Editing a nanobody against a bacterial YcfA family protein

The target, a YcfA family protein from bacteria: MSKWTATKAKYVLAALLQIGWNIKRQSGSHRILSRSNWPDYVFAFHDNEEIGPRMLARIAKHTGLRPEDL

The starting nanobody: QVQLQESGGGLVQAGGSLRLSCAASGTILSRNVVGWYRQAPGKERELVASINDKGDTYYADSVKGRFTISRDNAKNTVYLQMNSLKPEDTAVYYCAVIYRRGGRGGGVRMYWGQGTQVTVSS

In silico complex, binder last:
Amino acid sequence: MSKWTATKAKYVLAALLQIGWNIKRQSGSHRILSRSNWPDYVFAFHDNEEIGPRMLARIAKHTGLRPEDL
Amino acid sequence: QVQLQESGGGLVQAGGSLRLSCAASGTILSRNVVGWYRQAPGKERELVASINDKGDTYYADSVKGRFTISRDNAKNTVYLQMNSLKPEDTAVYYCAVIYRRGGRGGGVRMYWGQGTQVTVSS
Repeated sequence: MSKWTATKAKYVLAALLQIGWNIKRQSGSHRILSRSNWPDYVFAFHDNEEIGPRMLARIAKHTGLRPEDL
Repeated sequence: QVQLQESGGGLVQAGGSLRLSCAASGTILSRNVVGWYRQAPGKERELVASINDKGDTYYADSVKGRFTISRDNAKNTVYLQMNSLKPEDTAVYYCAVIYRRGGRGGGVRMYWGQGTQVTVSS
């Protein structure tokens, strides 16, 4: 059973910042995110874009995001 | 209304030091992520250092060991101490507050100051 619920990109970004990610650079809807001891992550979603459970799981793998962070 | 005012920029010789200040009104800096960004001519604005509401800091690799971000909560001010300055550090430096609003209609919003020029001569 999936723990992820489709979530607007702006809320996913807010959660990533909450857990320690930083906006390193941004150009339009593309944001390069950084965090100490993690490789940079490209967050390339428009703010109102809904991100589905499978993509959220992929984001989680690269960022340490958990369902309870949303 | 959020307003940010940077100060402390100027011309300095390579190897010198500067301290930038970012004073805020309309927001409480200690409750938000505050970042120092810089933009050199022809380049994108890029994060140099940040401090979050828990006091955790982040530094770009190019400035680690030379730059220190700190804050004074009583003055609602964030600082960037820049030591061992190099010509490559020449840029306009911007303070940014990264707002996260909870609830319906929330999200991430960045507010910027006007910038302060730092010029490092060789």

Residues are numbered sequentially along each chain, not by an antibody scheme. The site on the target combines a helix carrying Leu13, Ala14, Leu17 and Gln18 with a strand running from Asn22 to Ser27, along with nearby Ser34 and Arg35.

In the starting design, the binder's CDR3 loop meets the helix through Arg100 and Val108, while its CDR2 residues Ser50 and Tyr58 gather around target Asn22. The binder's framework lies along the strand: Tyr37 and Leu47 hydrogen-bond to the target's backbone, and Glu44 and Glu46 form salt bridges with target Arg25.

Every structure here is a prediction, and every verdict on binding is drawn from those predictions without any measurement. Each candidate is made from, and compared with, the best design so far, called the template.

Q: What does arginine do in place of Ser50, the CDR2 residue that hydrogen-bonds to target Asn22?

A: The edit is predicted to be very harmful. The candidate has no reliable placement on the target, so its new contacts are unknown. A long, charged side chain probably cannot fit where the small serine makes its bond.

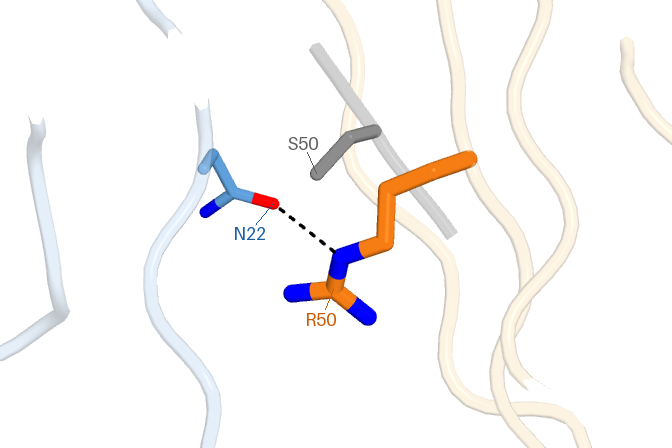
Arginine (orange) in place of binder Ser50 (gray), with target Asn22 (blue). In every panel, a dashed line is a polar contact in that particular model; only those that persist from model to model count as bonds in the text.

Q: Val108 in CDR3 rests against target Leu13, Ala14 and Leu17. How does glycine fare in its place?

A: This is predicted to be very harmful, and no convincing complex emerges. Glycine has no side chain, so it likely leaves this hydrophobic face of the helix uncovered.

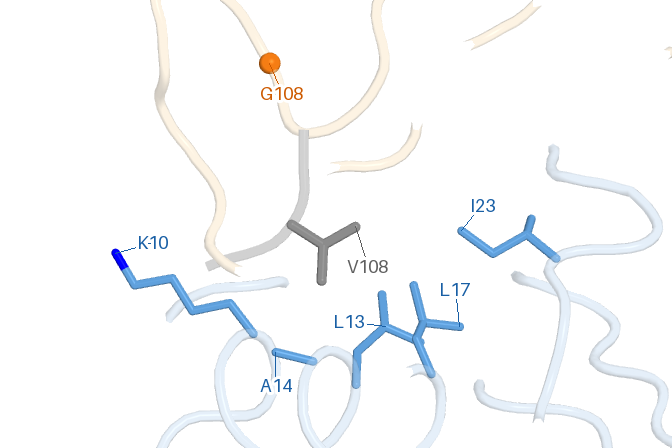
Glycine in place of binder Val108, overlaid on the template's pose, with target Lys10, Leu13, Ala14, Leu17 and Ile23.

Q: What about histidine in place of Met110, a CDR3 residue that only grazes target Ile23 and Gln26?

A: The prediction is that it is severely harmful, with the binder's position left uncertain. Methionine's faint contacts do not explain so large an effect. Its flexible, nonpolar chain may fill a space that a polar ring cannot.

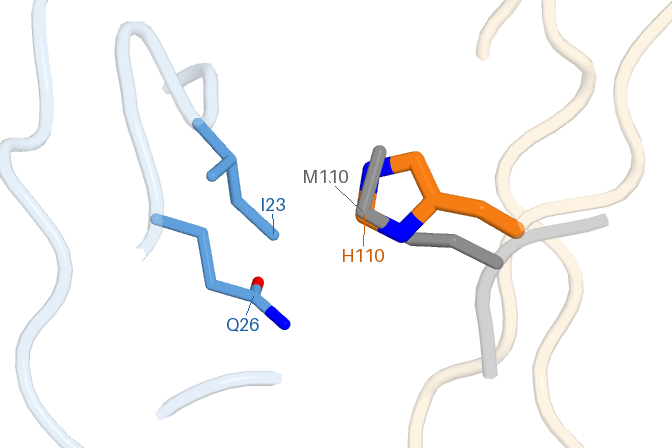
Histidine in place of binder Met110, with target Ile23 and Gln26.

Q: What happens with alanine in place of Val108, the CDR3 contact for target Leu13, Ala14 and Leu17?

A: Alanine is predicted to be very harmful and gives no dependable binding arrangement. Taken with the glycine result, this suggests that the patch needs more hydrophobic bulk than a methyl group supplies.

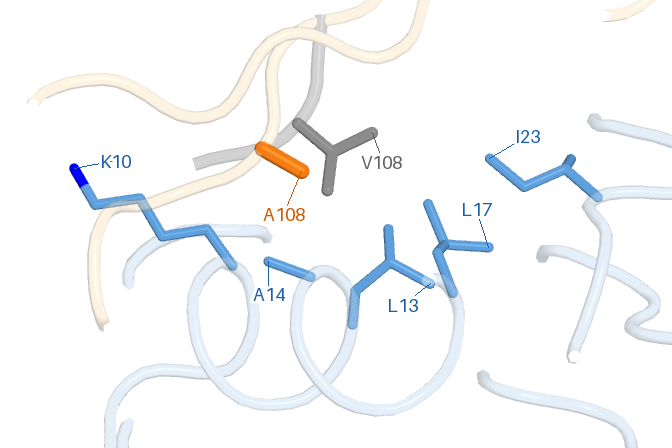
Alanine in place of binder Val108, with target Lys10, Leu13, Ala14, Leu17 and Ile23.

Q: Ile98 in CDR3 lightly brushes target Leu17. What comes of lysine in its place?

A: The edit is predicted to be highly harmful, and the candidate cannot be placed with confidence. Burying a charge is costly, so lysine may be unsuited to these nonpolar surroundings, or it may disturb the base of the loop.

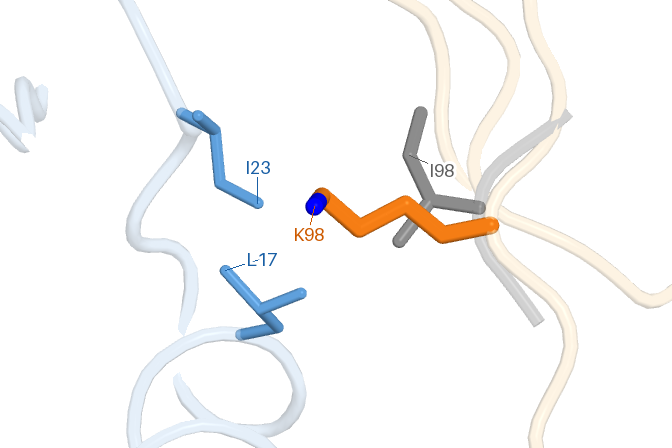
Lysine in place of binder Ile98, overlaid on the template's pose, with target Leu17 and Ile23.

Q: How does proline do in place of Gly107, which sits in CDR3 just within reach of target Lys10 and Tyr11?

A: It is predicted to be harmful. Proline presses against both target residues, but the binder shifts and its Val108 loses its packing against target Leu13. The rigid ring may bend the loop away from a better fit.

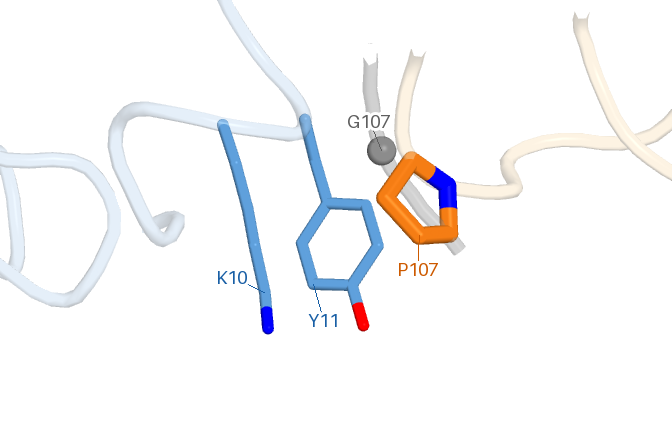
Proline in place of binder Gly107, with target Lys10 and Tyr11.

Q: Val33 in CDR1 has no lasting contact with the target. What does glutamine in its place do?

A: This edit is predicted to be helpful, and the candidate becomes the template. Gln33 hydrogen-bonds to the backbone of target Trp21, although binder Arg100 stops packing against target Gln18. The likely gain is that a longer side chain with an amide tip can make a bond that valine's cannot.

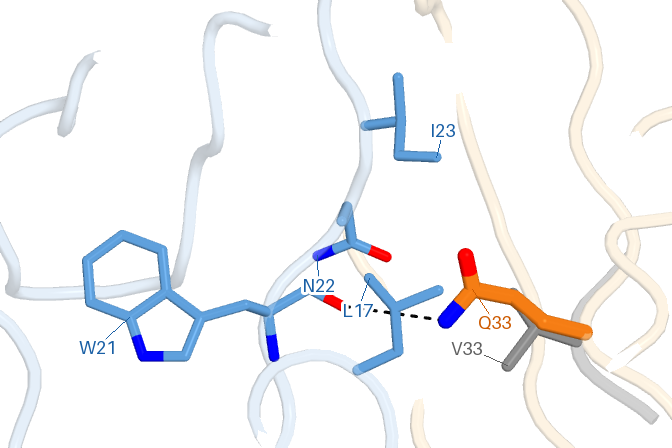
Glutamine in place of binder Val33, with target Leu17, Trp21, Asn22 and Ile23.

Q: In the template with Gln33, CDR3's Gly107 just grazes target Lys10. What is the effect of leucine in place of Gly107?

A: Leucine is predicted to be harmful. It finds no consistent partner on the target, so it probably costs the loop some of glycine's backbone freedom and returns nothing.

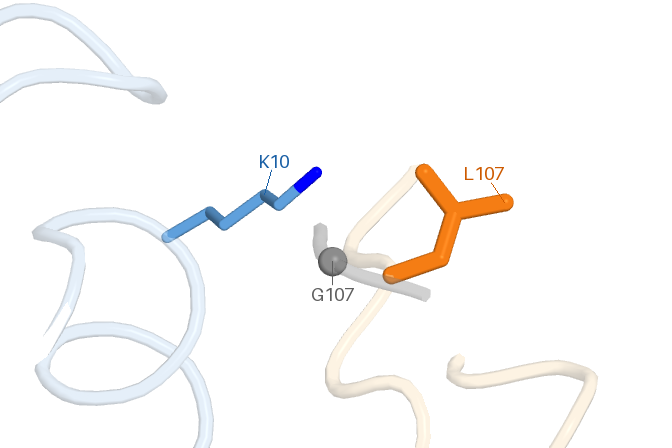
Leucine in place of binder Gly107, with target Lys10.

Q: Tyr58 in CDR2 lies against target Asn22, Ser34 and Arg35 and hydrogen-bonds to that serine. What follows from threonine in its place?

A: The change is predicted to be very harmful. Thr58 only brushes target Asn22. Elsewhere, binder Gln33 loses its bond to target Trp21, and binder Glu46 its salt bridge with target Arg25. The broad tyrosine ring may therefore steady the interface well beyond its own neighbours.

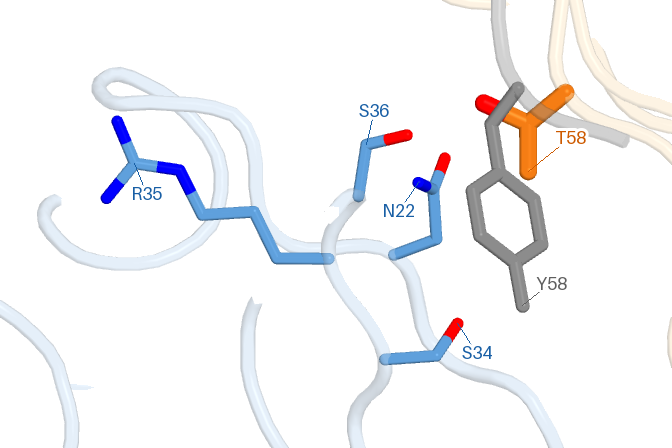
Threonine in place of binder Tyr58, with target Asn22, Ser34, Arg35 and Ser36.

Q: And aspartate in place of Tyr58, whose ring spans target Asn22, Ser34 and Arg35?

A: Aspartate is predicted to be severely harmful, leaving no trustworthy model of the complex. A negative charge could in principle pair with target Arg35, but it apparently cannot make up for the ring's reach and surface.

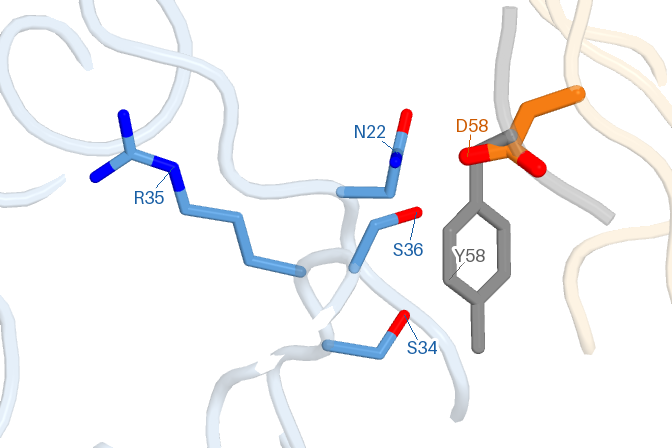
Aspartate in place of binder Tyr58, with target Asn22, Ser34, Arg35 and Ser36.

Q: How does the template respond to tyrosine in place of Ser50, the CDR2 hydrogen-bond partner of target Asn22?

A: The edit is predicted to be very harmful, and where the candidate sits is unclear. Tyrosine keeps a hydroxyl but carries it at the far end of a large ring. As with arginine, crowding is a plausible cause.

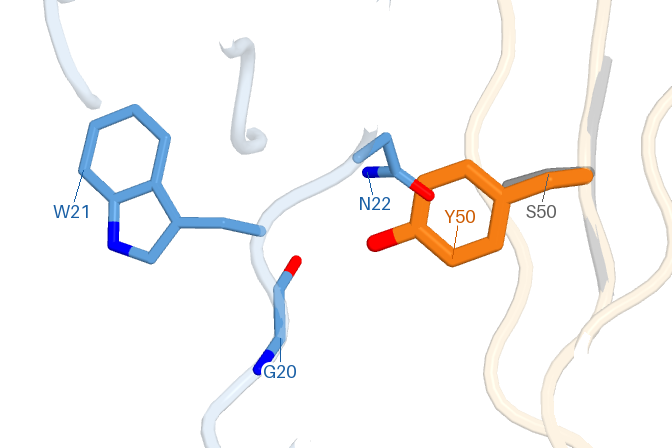
Tyrosine in place of binder Ser50, overlaid on the template's pose, with target Gly20, Trp21 and Asn22.

Q: With binder Gln33 now present, what does proline do in place of Gly107, the CDR3 residue that skims target Lys10?

A: Once again it is predicted to be harmful. Pro107 settles against target Lys10 and Tyr11, so the contacts alone do not explain the loss. Both proline and leucine fall short here, which suggests that the loop benefits from glycine's flexibility.

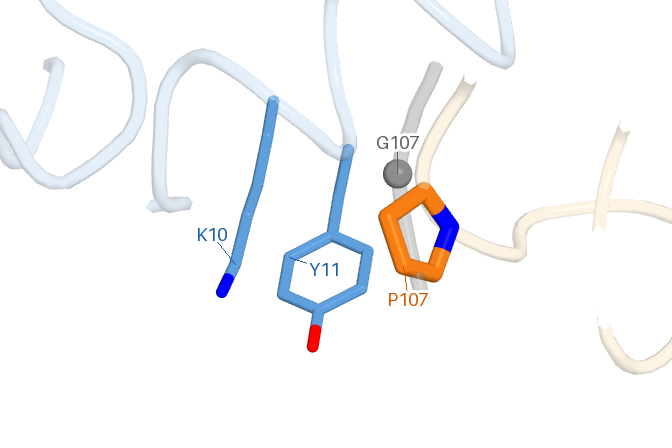
Proline in place of binder Gly107, shown with target Lys10 and Tyr11.

Q: What about proline in place of Ser50, where CDR2 hydrogen-bonds to target Asn22?

A: Proline is predicted to be highly harmful. The binder takes up a different position, with Pro50 only faintly touching target Ile23 and Lys24. Proline is compact but lacks the hydroxyl and constrains the backbone, so small size alone is probably not enough here.

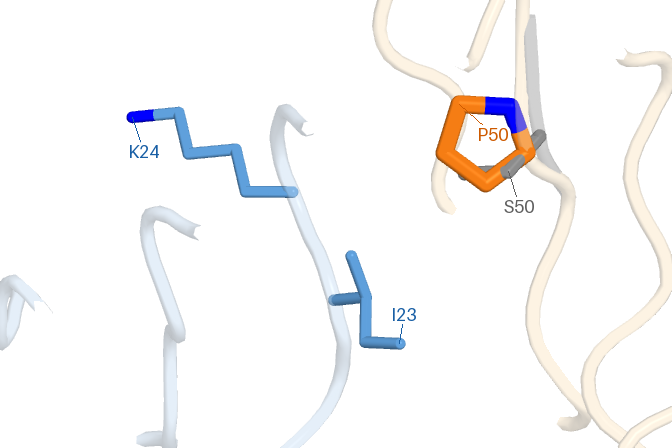
Proline in place of binder Ser50, with the template overlaid on the new pose and target Ile23 and Lys24 drawn.

Q: Tyr58 of CDR2 covers target Asn22 and Arg35 and bonds to target Ser34. How does serine fare in its place?

A: It is predicted to be very harmful, with no credible bound arrangement. Serine, like threonine, offers a hydroxyl without a ring, and it likely stops well short of the surface that tyrosine reaches.

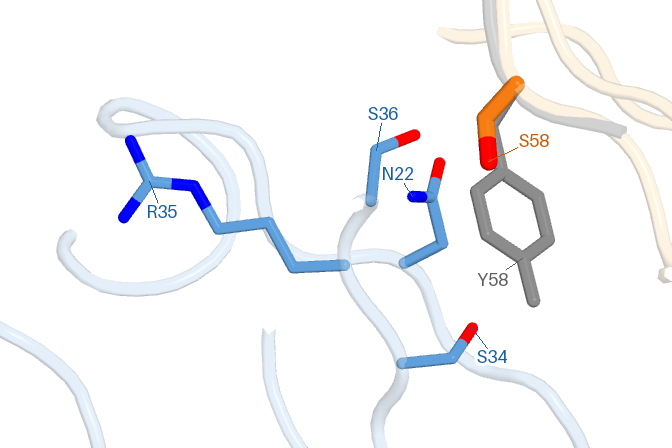
Serine in place of binder Tyr58, overlaid on the template's pose, with target Asn22, Ser34, Arg35 and Ser36.

Q: In the template, CDR3's Arg100 leans on target Ala14 and hydrogen-bonds to target Gln18. What happens with glutamine in its place?

A: The edit is predicted to be harmless, with the candidate about level with the template, and it is not carried forward. Gln100 still bonds to target Gln18 and trades contact with target Ala14 for Leu17. Arginine's positive charge seems dispensable.

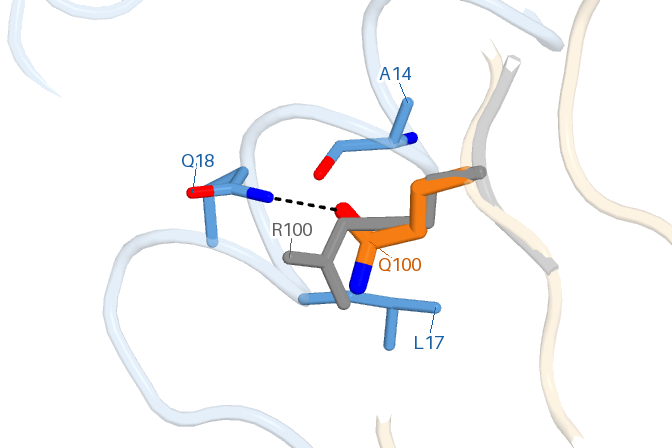
Glutamine in place of binder Arg100, with target Ala14, Leu17 and Gln18.

Q: What does asparagine do in place of Tyr58, the CDR2 partner of target Asn22, Ser34 and Arg35?

A: Asparagine is predicted to be very harmful. It packs only against target Asn22, and the salt bridge from binder Glu46 to target Arg25 disappears. Like the other small polar replacements, it probably cannot span the patch as an aromatic ring does.

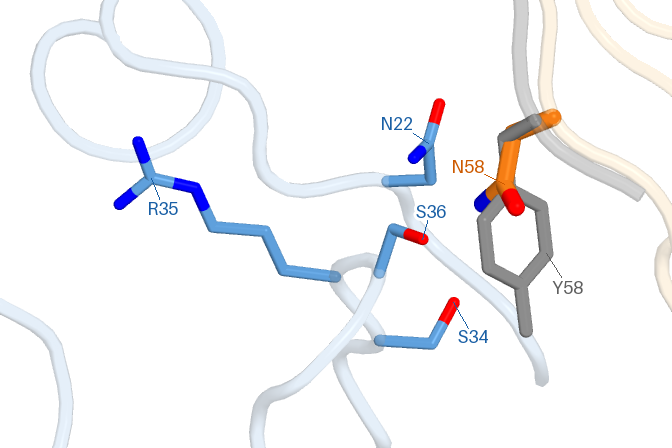
Asparagine in place of binder Tyr58, with target Asn22, Ser34, Arg35 and Ser36.

Q: What comes of alanine in place of Arg100, the CDR3 residue that touches target Ala14 and bonds to target Gln18?

A: Alanine is predicted to be helpful, and it joins Gln33 in the template. Ala100 nestles against target Ala14 and Leu17, while its backbone supplies a hydrogen bond to target Gln18. A small nonpolar group may fit this helix face more snugly than arginine or glutamine, with no long chain to immobilize.

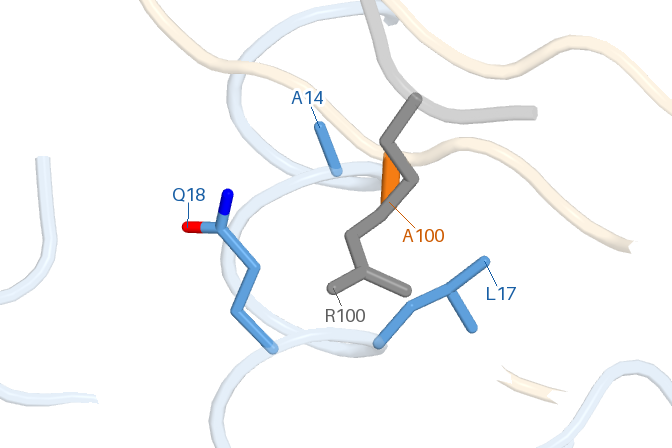
Alanine in place of binder Arg100, with target Ala14, Leu17 and Gln18.

Q: Ile98 in CDR3 makes only glancing contact with target Leu17. How does histidine do in its place?

A: The edit is predicted to be severely harmful. His98 actually packs more fully against target Leu17, so lost contact is not the explanation. Together with the lysine result, this hints that the position needs a nonpolar side chain, perhaps to support CDR3 itself.

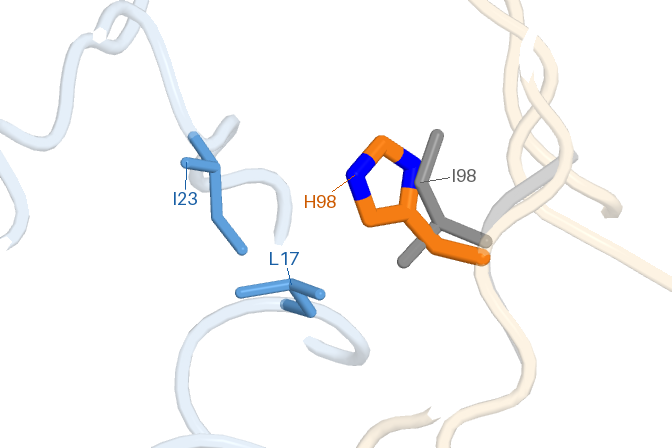
Histidine in place of binder Ile98, with target Leu17 and Ile23.

Q: What is the effect of aspartate in place of Asn52, a CDR2 residue that scarcely reaches target Gly20?

A: It is predicted to be harmless, making no real difference, and the template keeps asparagine. Asp52 has no persistent contact with the target. The position probably lies far enough toward the rim to tolerate a charge on a side chain of similar size.

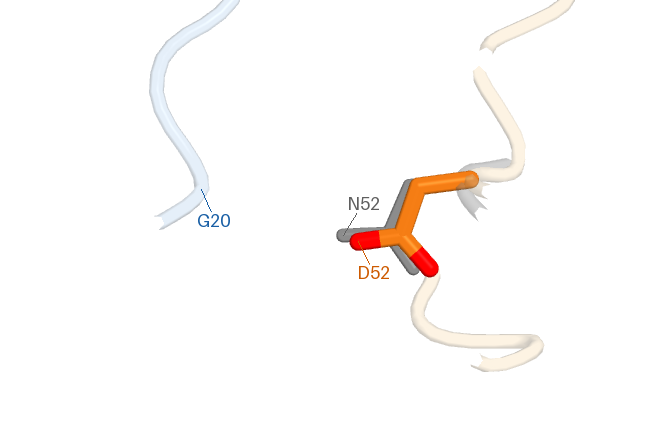
Aspartate in place of binder Asn52, with target Gly20.

The best design overall carries glutamine in place of Val33 and alanine in place of Arg100. It is predicted to bind far better than the starting nanobody, and its interface is modelled with confidence.

Its sequence: QVQLQESGGGLVQAGGSLRLSCAASGTILSRNQVGWYRQAPGKERELVASINDKGDTYYADSVKGRFTISRDNAKNTVYLQMNSLKPEDTAVYYCAVIYARGGRGGGVRMYWGQGTQVTVSS

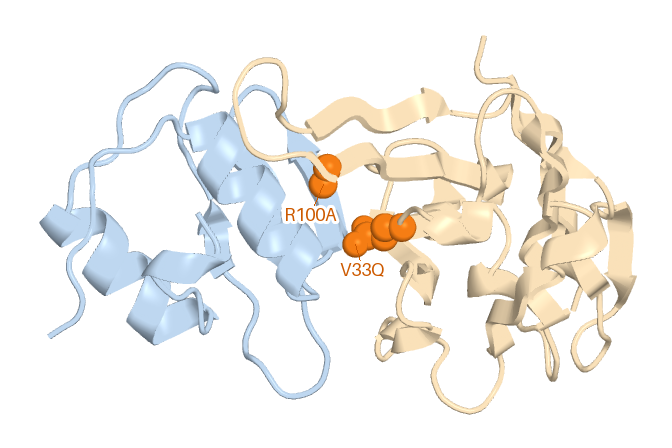
The whole final complex, with the target in pale blue, the binder in pale orange, and the changed binder side chains, Gln33 and Ala100, as orange spheres.

Q: What does this target want from a binder?

A: At the target's helix, the predictions favor nonpolar side chains of well-matched size. Binder position 108 needs valine's bulk over target Leu13, Ala14 and Leu17. Position 100 does best with a small alanine, whose backbone can bond to target Gln18. Binder Lys54 also bonds to the backbone of that target residue in the final model.

Around target Asn22, the predictions favor a small hydroxyl at binder position 50, tyrosine's large ring at 58, and a glutamine at 33 that reaches the backbone of target Trp21. Along the strand, binder Tyr37 and Leu47 bond to the backbone of target Ile23 and Lys24 respectively, and binder Glu44 pairs with target Arg25. These framework contacts persist from start to finish, though no edit tests their worth.

The predictions argue against shrinking binder Val108 or Tyr58, putting bulky residues or proline at Ser50, and replacing Gly107 with proline or leucine. They also favor keeping binder Ile98 and Met110 nonpolar, even though both hardly touch the target. At positions 98 and 107, candidates that gain contact still fare worse, so the predictions favor keeping the residues that probably shape CDR3 over adding contact for its own sake.